User: The target is a proteinase inhibitor I42 chagasin domain-containing protein from Streptomyces.

Target sequence: MLTNADDGRAVALALGDDLEVRLTGSRSQGLNYTWRVPQSSDPSNLQRATGGTTPTGSATAVFRAQHPGTATITSARACRPDPSRVCPMVVAPWKVTVEVK

Starting antibody Fv, numbered sequentially along each chain: VH: EVQLLESGGGLVQPGGSLRLSCAASGFTFGDYTMSWVRQAPGKGLEWVSSISDKGGTTYYADSVKGRFTISRDNSKNTLYLQMNSLRAEDTAVYYCARLVYTTTDNEDYQNVWGQGTTVTVSS VL: QAVLTQPASLSASPGASASLTCTLRSGLDVGQYDIYWYQQKPGSPPQYLLRYYTDSDKQQGSGVPSRFSGSKDASANAGILLISGLQSEDEADYYCMILQPNGPVFGGGTKLTVL

Structure prediction before any mutation:
Amino acid sequence: MLTNADDGRAVALALGDDLEVRLTGSRSQGLNYTWRVPQSSDPSNLQRATGGTTPTGSATAVFRAQHPGTATITSARACRPDPSRVCPMVVAPWKVTVEVK
Amino acid sequence: EVQLLESGGGLVQPGGSLRLSCAASGFTFGDYTMSWVRQAPGKGLEWVSSISDKGGTTYYADSVKGRFTISRDNSKNTLYLQMNSLRAEDTAVYYCARLVYTTTDNEDYQNVWGQGTTVTVSS
Amino acid sequence: QAVLTQPASLSASPGASASLTCTLRSGLDVGQYDIYWYQQKPGSPPQYLLRYYTDSDKQQGSGVPSRFSGSKDASANAGILLISGLQSEDEADYYCMILQPNGPVFGGGTKLTVL
Repeated sequence: MLTNADDGRAVALALGDDLEVRLTGSRSQGLNYTWRVPQSSDPSNLQRATGGTTPTGSATAVFRAQHPGTATITSARACRPDPSRVCPMVVAPWKVTVEVK
Repeated sequence: EVQLLESGGGLVQPGGSLRLSCAASGFTFGDYTMSWVRQAPGKGLEWVSSISDKGGTTYYADSVKGRFTISRDNSKNTLYLQMNSLRAEDTAVYYCARLVYTTTDNEDYQNVWGQGTTVTVSS
Repeated sequence: QAVLTQPASLSASPGASASLTCTLRSGLDVGQYDIYWYQQKPGSPPQYLLRYYTDSDKQQGSGVPSRFSGSKDASANAGILLISGLQSEDEADYYCMILQPNGPVFGGGTKLTVL
């Protein structure tokens, strides 16, 4: 299982393995930091089997290793403001590299 | 009234340098991420660079990484773009922009673009 | 493959409607993106029109007439700018934009001709 802190990691999976990603949203001073559903760079190699978000801005996904090769799992943390607050037009990336053997 | 005014454009040879400035007024400049967006003659818009409100984080398009440096001086309400190793493909109008996201219709939180300054890179 | 694809041109008659599309490349889900729209008239800087995320999470730019509206077509993976009651001053270039970790990404733009 991978989380927010695993950004930039490289991991290995065996064929038929599942990999869960859980990215936790947060809130600070009227700014809501929300995650996009994690995506695979190569669905034929590493397919997203499930994925979704929560009202609190968390995102989860499960990926299944289907073919040998290298793919990345990516997401981005966006800022969504409360009324009368302003977000910058900037997202924070999250990326891990996955080798399926 | 929120205003952005770019300056420092001009004609420069390939391999040369220019420094663009953007004077900001009508808002608390130091509270906002600021951006440079360019437009080549007859072409579409291309984001170039952004800098966080306090200057701690900078962002660059791949086409300009290592050649351009964005900076700001919040005491002078000024955004800068140092452009080095200029190429013909850097020829464009360069816009200063405050690109923000808000859920309110308040005019003080709107996206704002400057008038642009022209950079021409030619022998 | 371009991140955002817009048709290069579109023509429509005064008083009609124009529907401008902004298609995200495969692998991106339009439902997860705020779609920003900008208008640019010849010789002028771009001007912000609107942002659309959902019907309950959207913003009209200051002074932008209500005949400009945003939506999404999930089956086409596209953002939509609808301009109803077309007027001659609506003749302009229109750009969509989404926010990516490597910065804002603009579509190639659509030239709208009102004739």

Expert: All the structures and binding outcomes here are computed predictions, not measurements.

User: What does light Y53R do in CDR-L2?

Expert: It comes out about level, so the starting antibody remains the working design. Light Tyr53 rests against target Arg80, and arginine puts a like charge there instead. The contacts don't explain why that is tolerated.

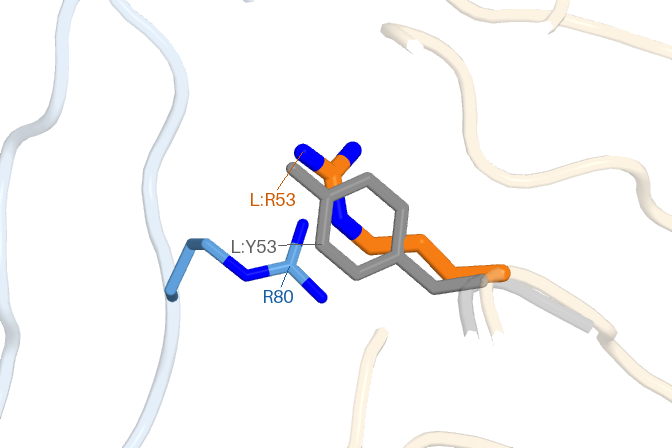
Light Y53R near target Arg80, with the old side chain gray, the new one orange and the target blue. Here and below, any dashes link polar atoms that lie close in one sampled model; the text goes by what most predictions agree on, which may be fewer bonds.

User: How about heavy T33M in CDR-H1 with light Q32I and Y33W in CDR-L1?

Expert: This variant falls far behind in the prediction. Heavy Met33 reaches target Met89 as well as Pro88, but light Ile32 gives up target Arg36 and a hydrogen bond to the Val37 backbone for contact with Gln39. Light Trp33 and Gln100 also lose target Arg36, a plausible cost, though no substitution is isolated.

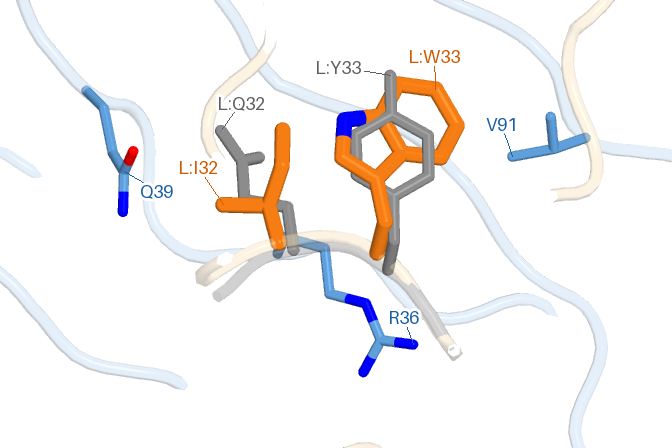
Light Q32I and Y33W with target Arg36, Gln39 and Val91, the old binder overlaid on the new pose.

User: And light P101W in CDR-L3?

Expert: It comes out far behind. Light Pro101 nestles against target Ala76, Val91 and Pro93. Tryptophan loses target Ala76, and neighboring light Gln100 loses its hydrogen bond to target Arg36, suggesting that compact, rigid proline positions this loop.

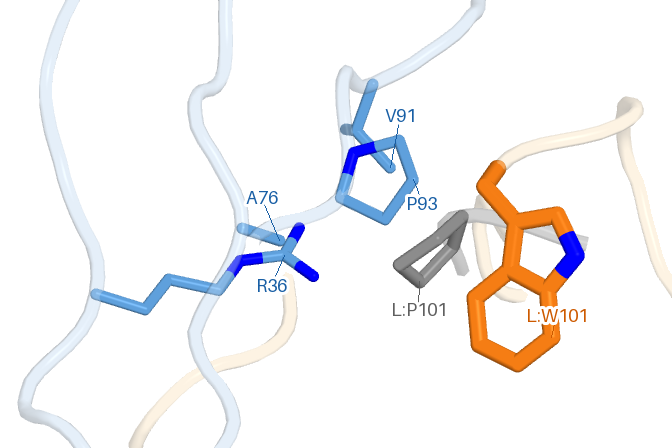
Light P101W with target Arg36, Ala76, Val91 and Pro93.

User: What happens with light Q32Y?

Expert: The prediction puts it far behind. Light Gln32 lies against target Arg36 and hydrogen-bonds to the target Val37 backbone. With tyrosine, the antibody cannot be placed reliably; perhaps the ring is too bulky here.

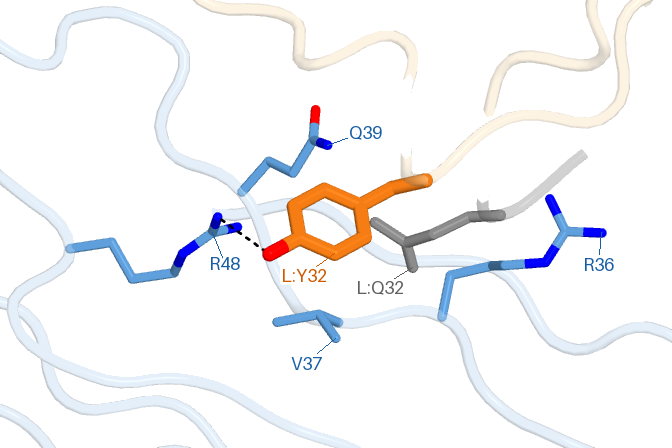
Light Q32Y with target Arg36, Val37, Gln39 and Arg48.

User: What about light Q100E in CDR-L3?

Expert: It comes out ahead and becomes the working design. Glutamine's hydrogen bond to target Arg36 becomes a salt bridge, and light Tyr33 gains a hydrogen bond to the same arginine. Glutamate probably helps by adding a complementary charge with little change in shape.

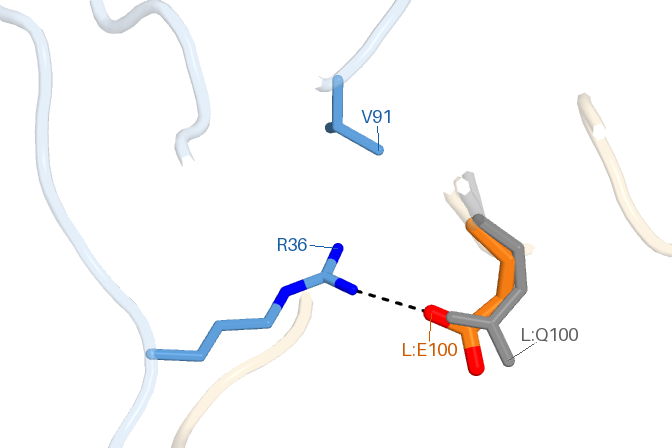
Light Q100E with target Arg36 and Val91.

User: And heavy L99V in CDR-H3 with light Y33V and D34N in CDR-L1?

Expert: Together they land far behind. In the working design, heavy Leu99 touches target Met89, light Tyr33 holds target Arg36, and light Asp34 forms a salt bridge with target Arg80. Smaller side chains and a lost charge could undermine these contacts, but the variant's pose is too uncertain to tell.

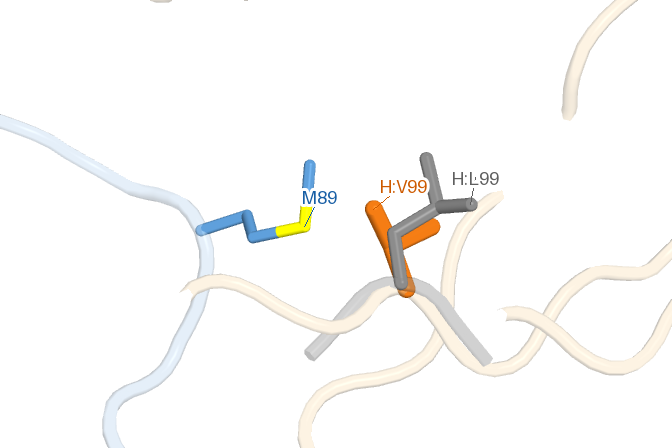
Heavy L99V near target Met89, the variant overlaid on the earlier pose.

User: How does light Q32M fare?

Expert: It finishes roughly even and is not kept. Methionine lies against target Arg36 and Val37 without glutamine's hydrogen bond to the backbone. Given the tyrosine result, a slender, flexible shape may matter more than that bond.

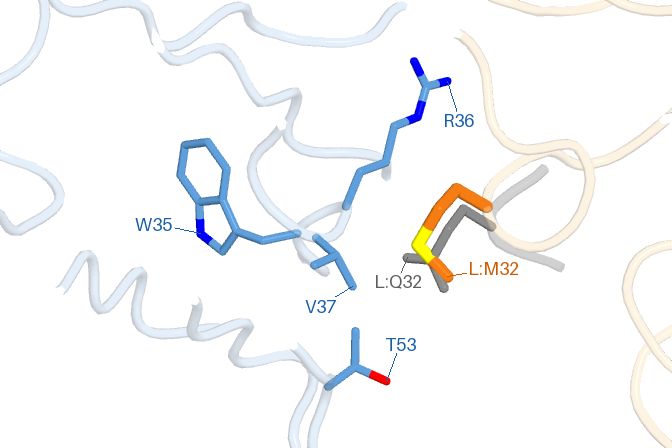
Light Q32M with target Trp35, Arg36, Val37 and Thr53.

User: What about heavy T33H, plus heavy T103S and D105S in CDR-H3?

Expert: This variant moves ahead, and all three carry forward. Heavy Thr33 only grazes target Pro88 in the previous model, whereas the larger histidine covers target Pro88 and Val90. Heavy Ser103 exchanges contact with target Pro81 for a hydrogen bond to the target Asp82 backbone. Heavy position 105 has no consistent contact either way. Individual contributions can't be separated.

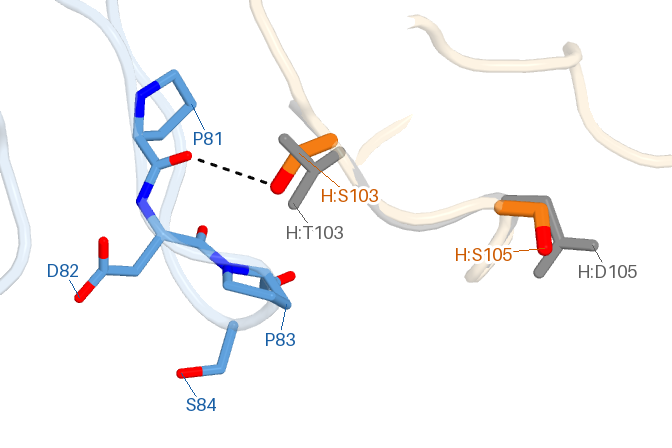
Heavy T103S and D105S with target Pro81, Asp82, Pro83 and Ser84.

User: And heavy L99D and T102I in CDR-H3 with light P104R in CDR-L3?

Expert: The combination comes out ahead and becomes the working design. Where threonine hardly reaches the target, heavy Ile102 makes a backbone-to-backbone hydrogen bond with target Cys87 and touches Met89. Light Arg104, unlike proline, rests against target Met89 and hydrogen-bonds to its backbone, while heavy Asp99 keeps leucine's contact with that methionine. Heavy Tyr101 lets go of target Arg80, but the closer hold on this loop may compensate.

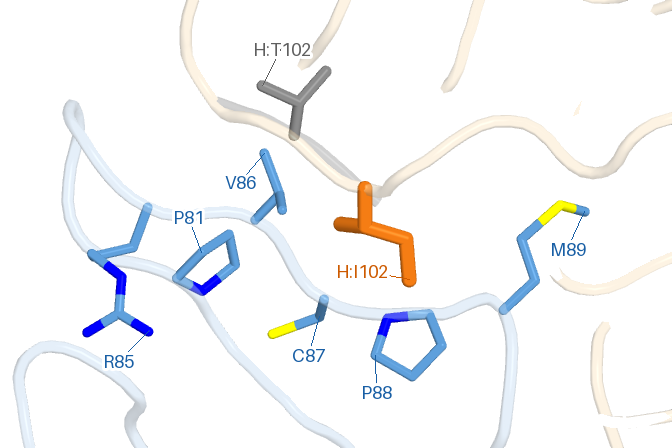
Heavy T102I with target Pro81 and Arg85 through Met89.

User: What does reverting with heavy D99L do?

Expert: It drops the design far behind. Either residue touches target Met89, but with leucine, light Arg104 stops packing against it and light Pro101 loses target Ala92. Aspartate may hold light Arg104 in place by balancing its charge, a role unnecessary in the earlier leucine-bearing designs.

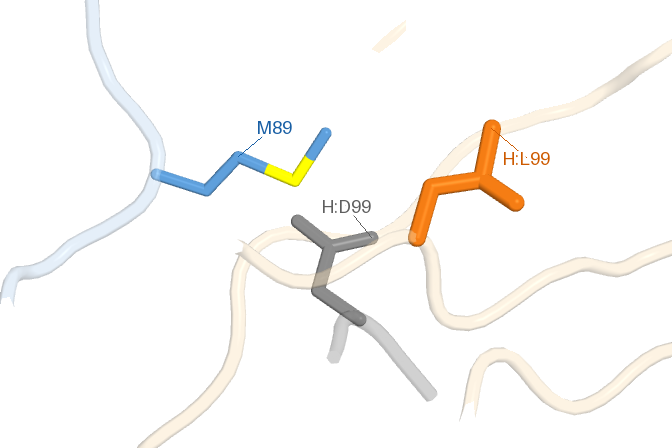
Heavy D99L beside target Met89.

User: How about heavy I102V and S103L with light Y33V?

Expert: That variant comes out behind. Heavy Val102 loses isoleucine's contacts with target Cys87 and Met89, and light Val33 merely brushes target Arg36, lacking tyrosine's hydrogen bond. A new backbone hydrogen bond from heavy Leu103 to target Arg85 apparently doesn't make up for these losses.

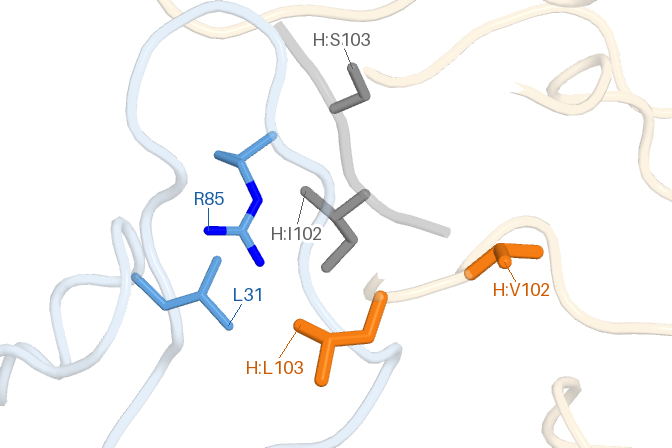
Heavy I102V and S103L with target Leu31 and Arg85, the old binder overlaid on the new pose.

User: And heavy Y101R in CDR-H3, light G27D in CDR-L1 and light R104S?

Expert: They fall far behind, and the pose changes. Heavy Tyr101 lies along target Val86, Cys87 and Pro88, whereas arginine only skims the like-charged target Arg85. Light Asp27 loses glycine's faint contact with target Gln39, while light Ser104 still hydrogen-bonds to target Met89. Losing the aromatic ring is a plausible cause, though not an isolated one.

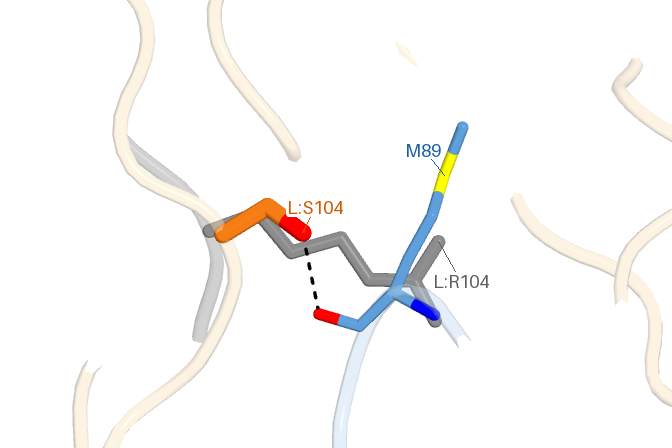
Light R104S with target Met89, the old binder overlaid on the new pose.

User: What does light Y36R do in CDR-L1?

Expert: It ends up behind in the prediction. Both side chains touch target Met89, so contacts alone don't explain it. An aromatic ring may suit that hydrophobic neighbor better than a charged group does.

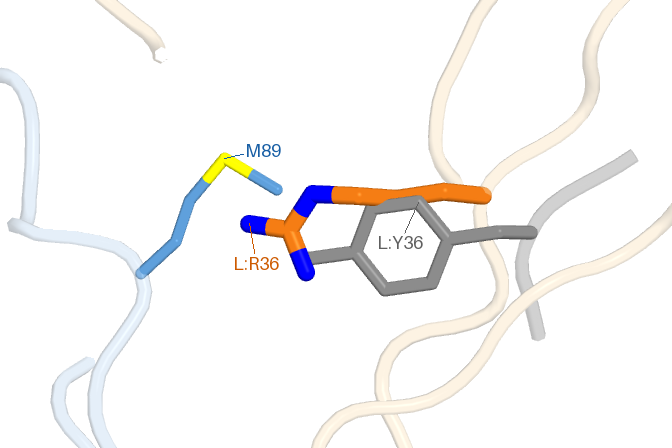
Light Y36R beside target Met89.

User: What about heavy H33Y with light Y33W and, in CDR-L3, light L99D?

Expert: The prediction leaves this variant far behind, without a dependable pose. In the working design, heavy His33 meets target Pro88, light Tyr33 hydrogen-bonds to target Arg36, and light Leu99 touches target Met89 and Val91. A charge against those hydrophobic residues could be costly, as could the larger rings.

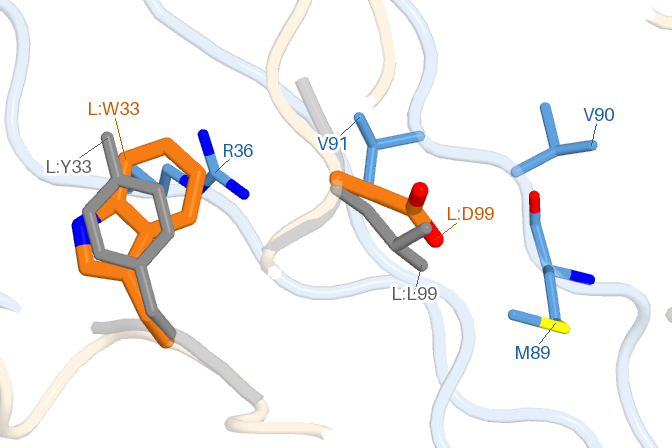
Light L99D and Y33W with target Arg36, Met89, Val90 and Val91, the variant overlaid on the earlier pose.

User: And light Y53D, E100L and R104L?

Expert: They come out far behind. No trustworthy pose emerges, so the cause is uncertain. The substitutions remove the ring against target Arg80, the charge paired with target Arg36 and the side chain bonded to the target Met89 backbone.

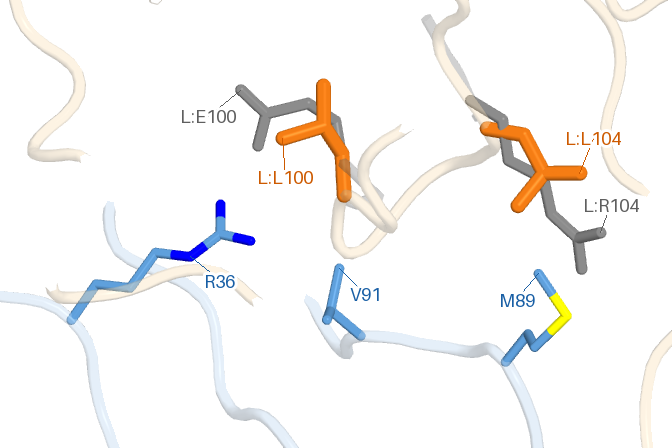
Light R104L and E100L with target Arg36, Met89 and Val91, the variant overlaid on the earlier pose.

User: Which design leads overall?

Expert: The working design, carrying heavy T33H, L99D, T102I, T103S and D105S with light Q100E and P104R. It comes out far ahead of the start, with a confidently predicted interface.

Its sequence: VH: EVQLLESGGGLVQPGGSLRLSCAASGFTFGDYHMSWVRQAPGKGLEWVSSISDKGGTTYYADSVKGRFTISRDNSKNTLYLQMNSLRAEDTAVYYCARDVYISTSNEDYQNVWGQGTTVTVSS VL: QAVLTQPASLSASPGASASLTCTLRSGLDVGQYDIYWYQQKPGSPPQYLLRYYTDSDKQQGSGVPSRFSGSKDASANAGILLISGLQSEDEADYYCMILEPNGRVFGGGTKLTVL

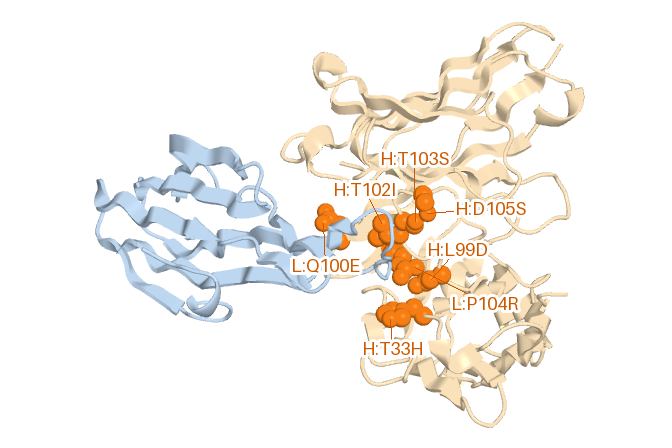
The whole final complex, target pale blue and binder pale orange, with side chains that differ from the start as orange spheres.

User: What does this target want from a binder?

Expert: The predictions favor a close fit around the target loop from Val86 to Val91, especially Met89. Single substitutions support heavy Asp99, when light Arg104 is present, along with aromatic light Tyr36 and compact light Pro101. Combined substitutions give less direct support to rings at heavy 33 and 101, hydrophobic heavy Ile102 and light Leu99, and a hydrogen-bond donor at light 104.

Around target Arg36, they favor acidic light Glu100, probably light Tyr33, and a slender side chain at light 32. Target Arg80 pairs with light Asp34 and Asp57, though neither is tested alone, and light 53 tolerates arginine.

They disfavor bulky rings at light 32 and 101, arginine at light 36, and leucine at heavy 99 alongside light Arg104.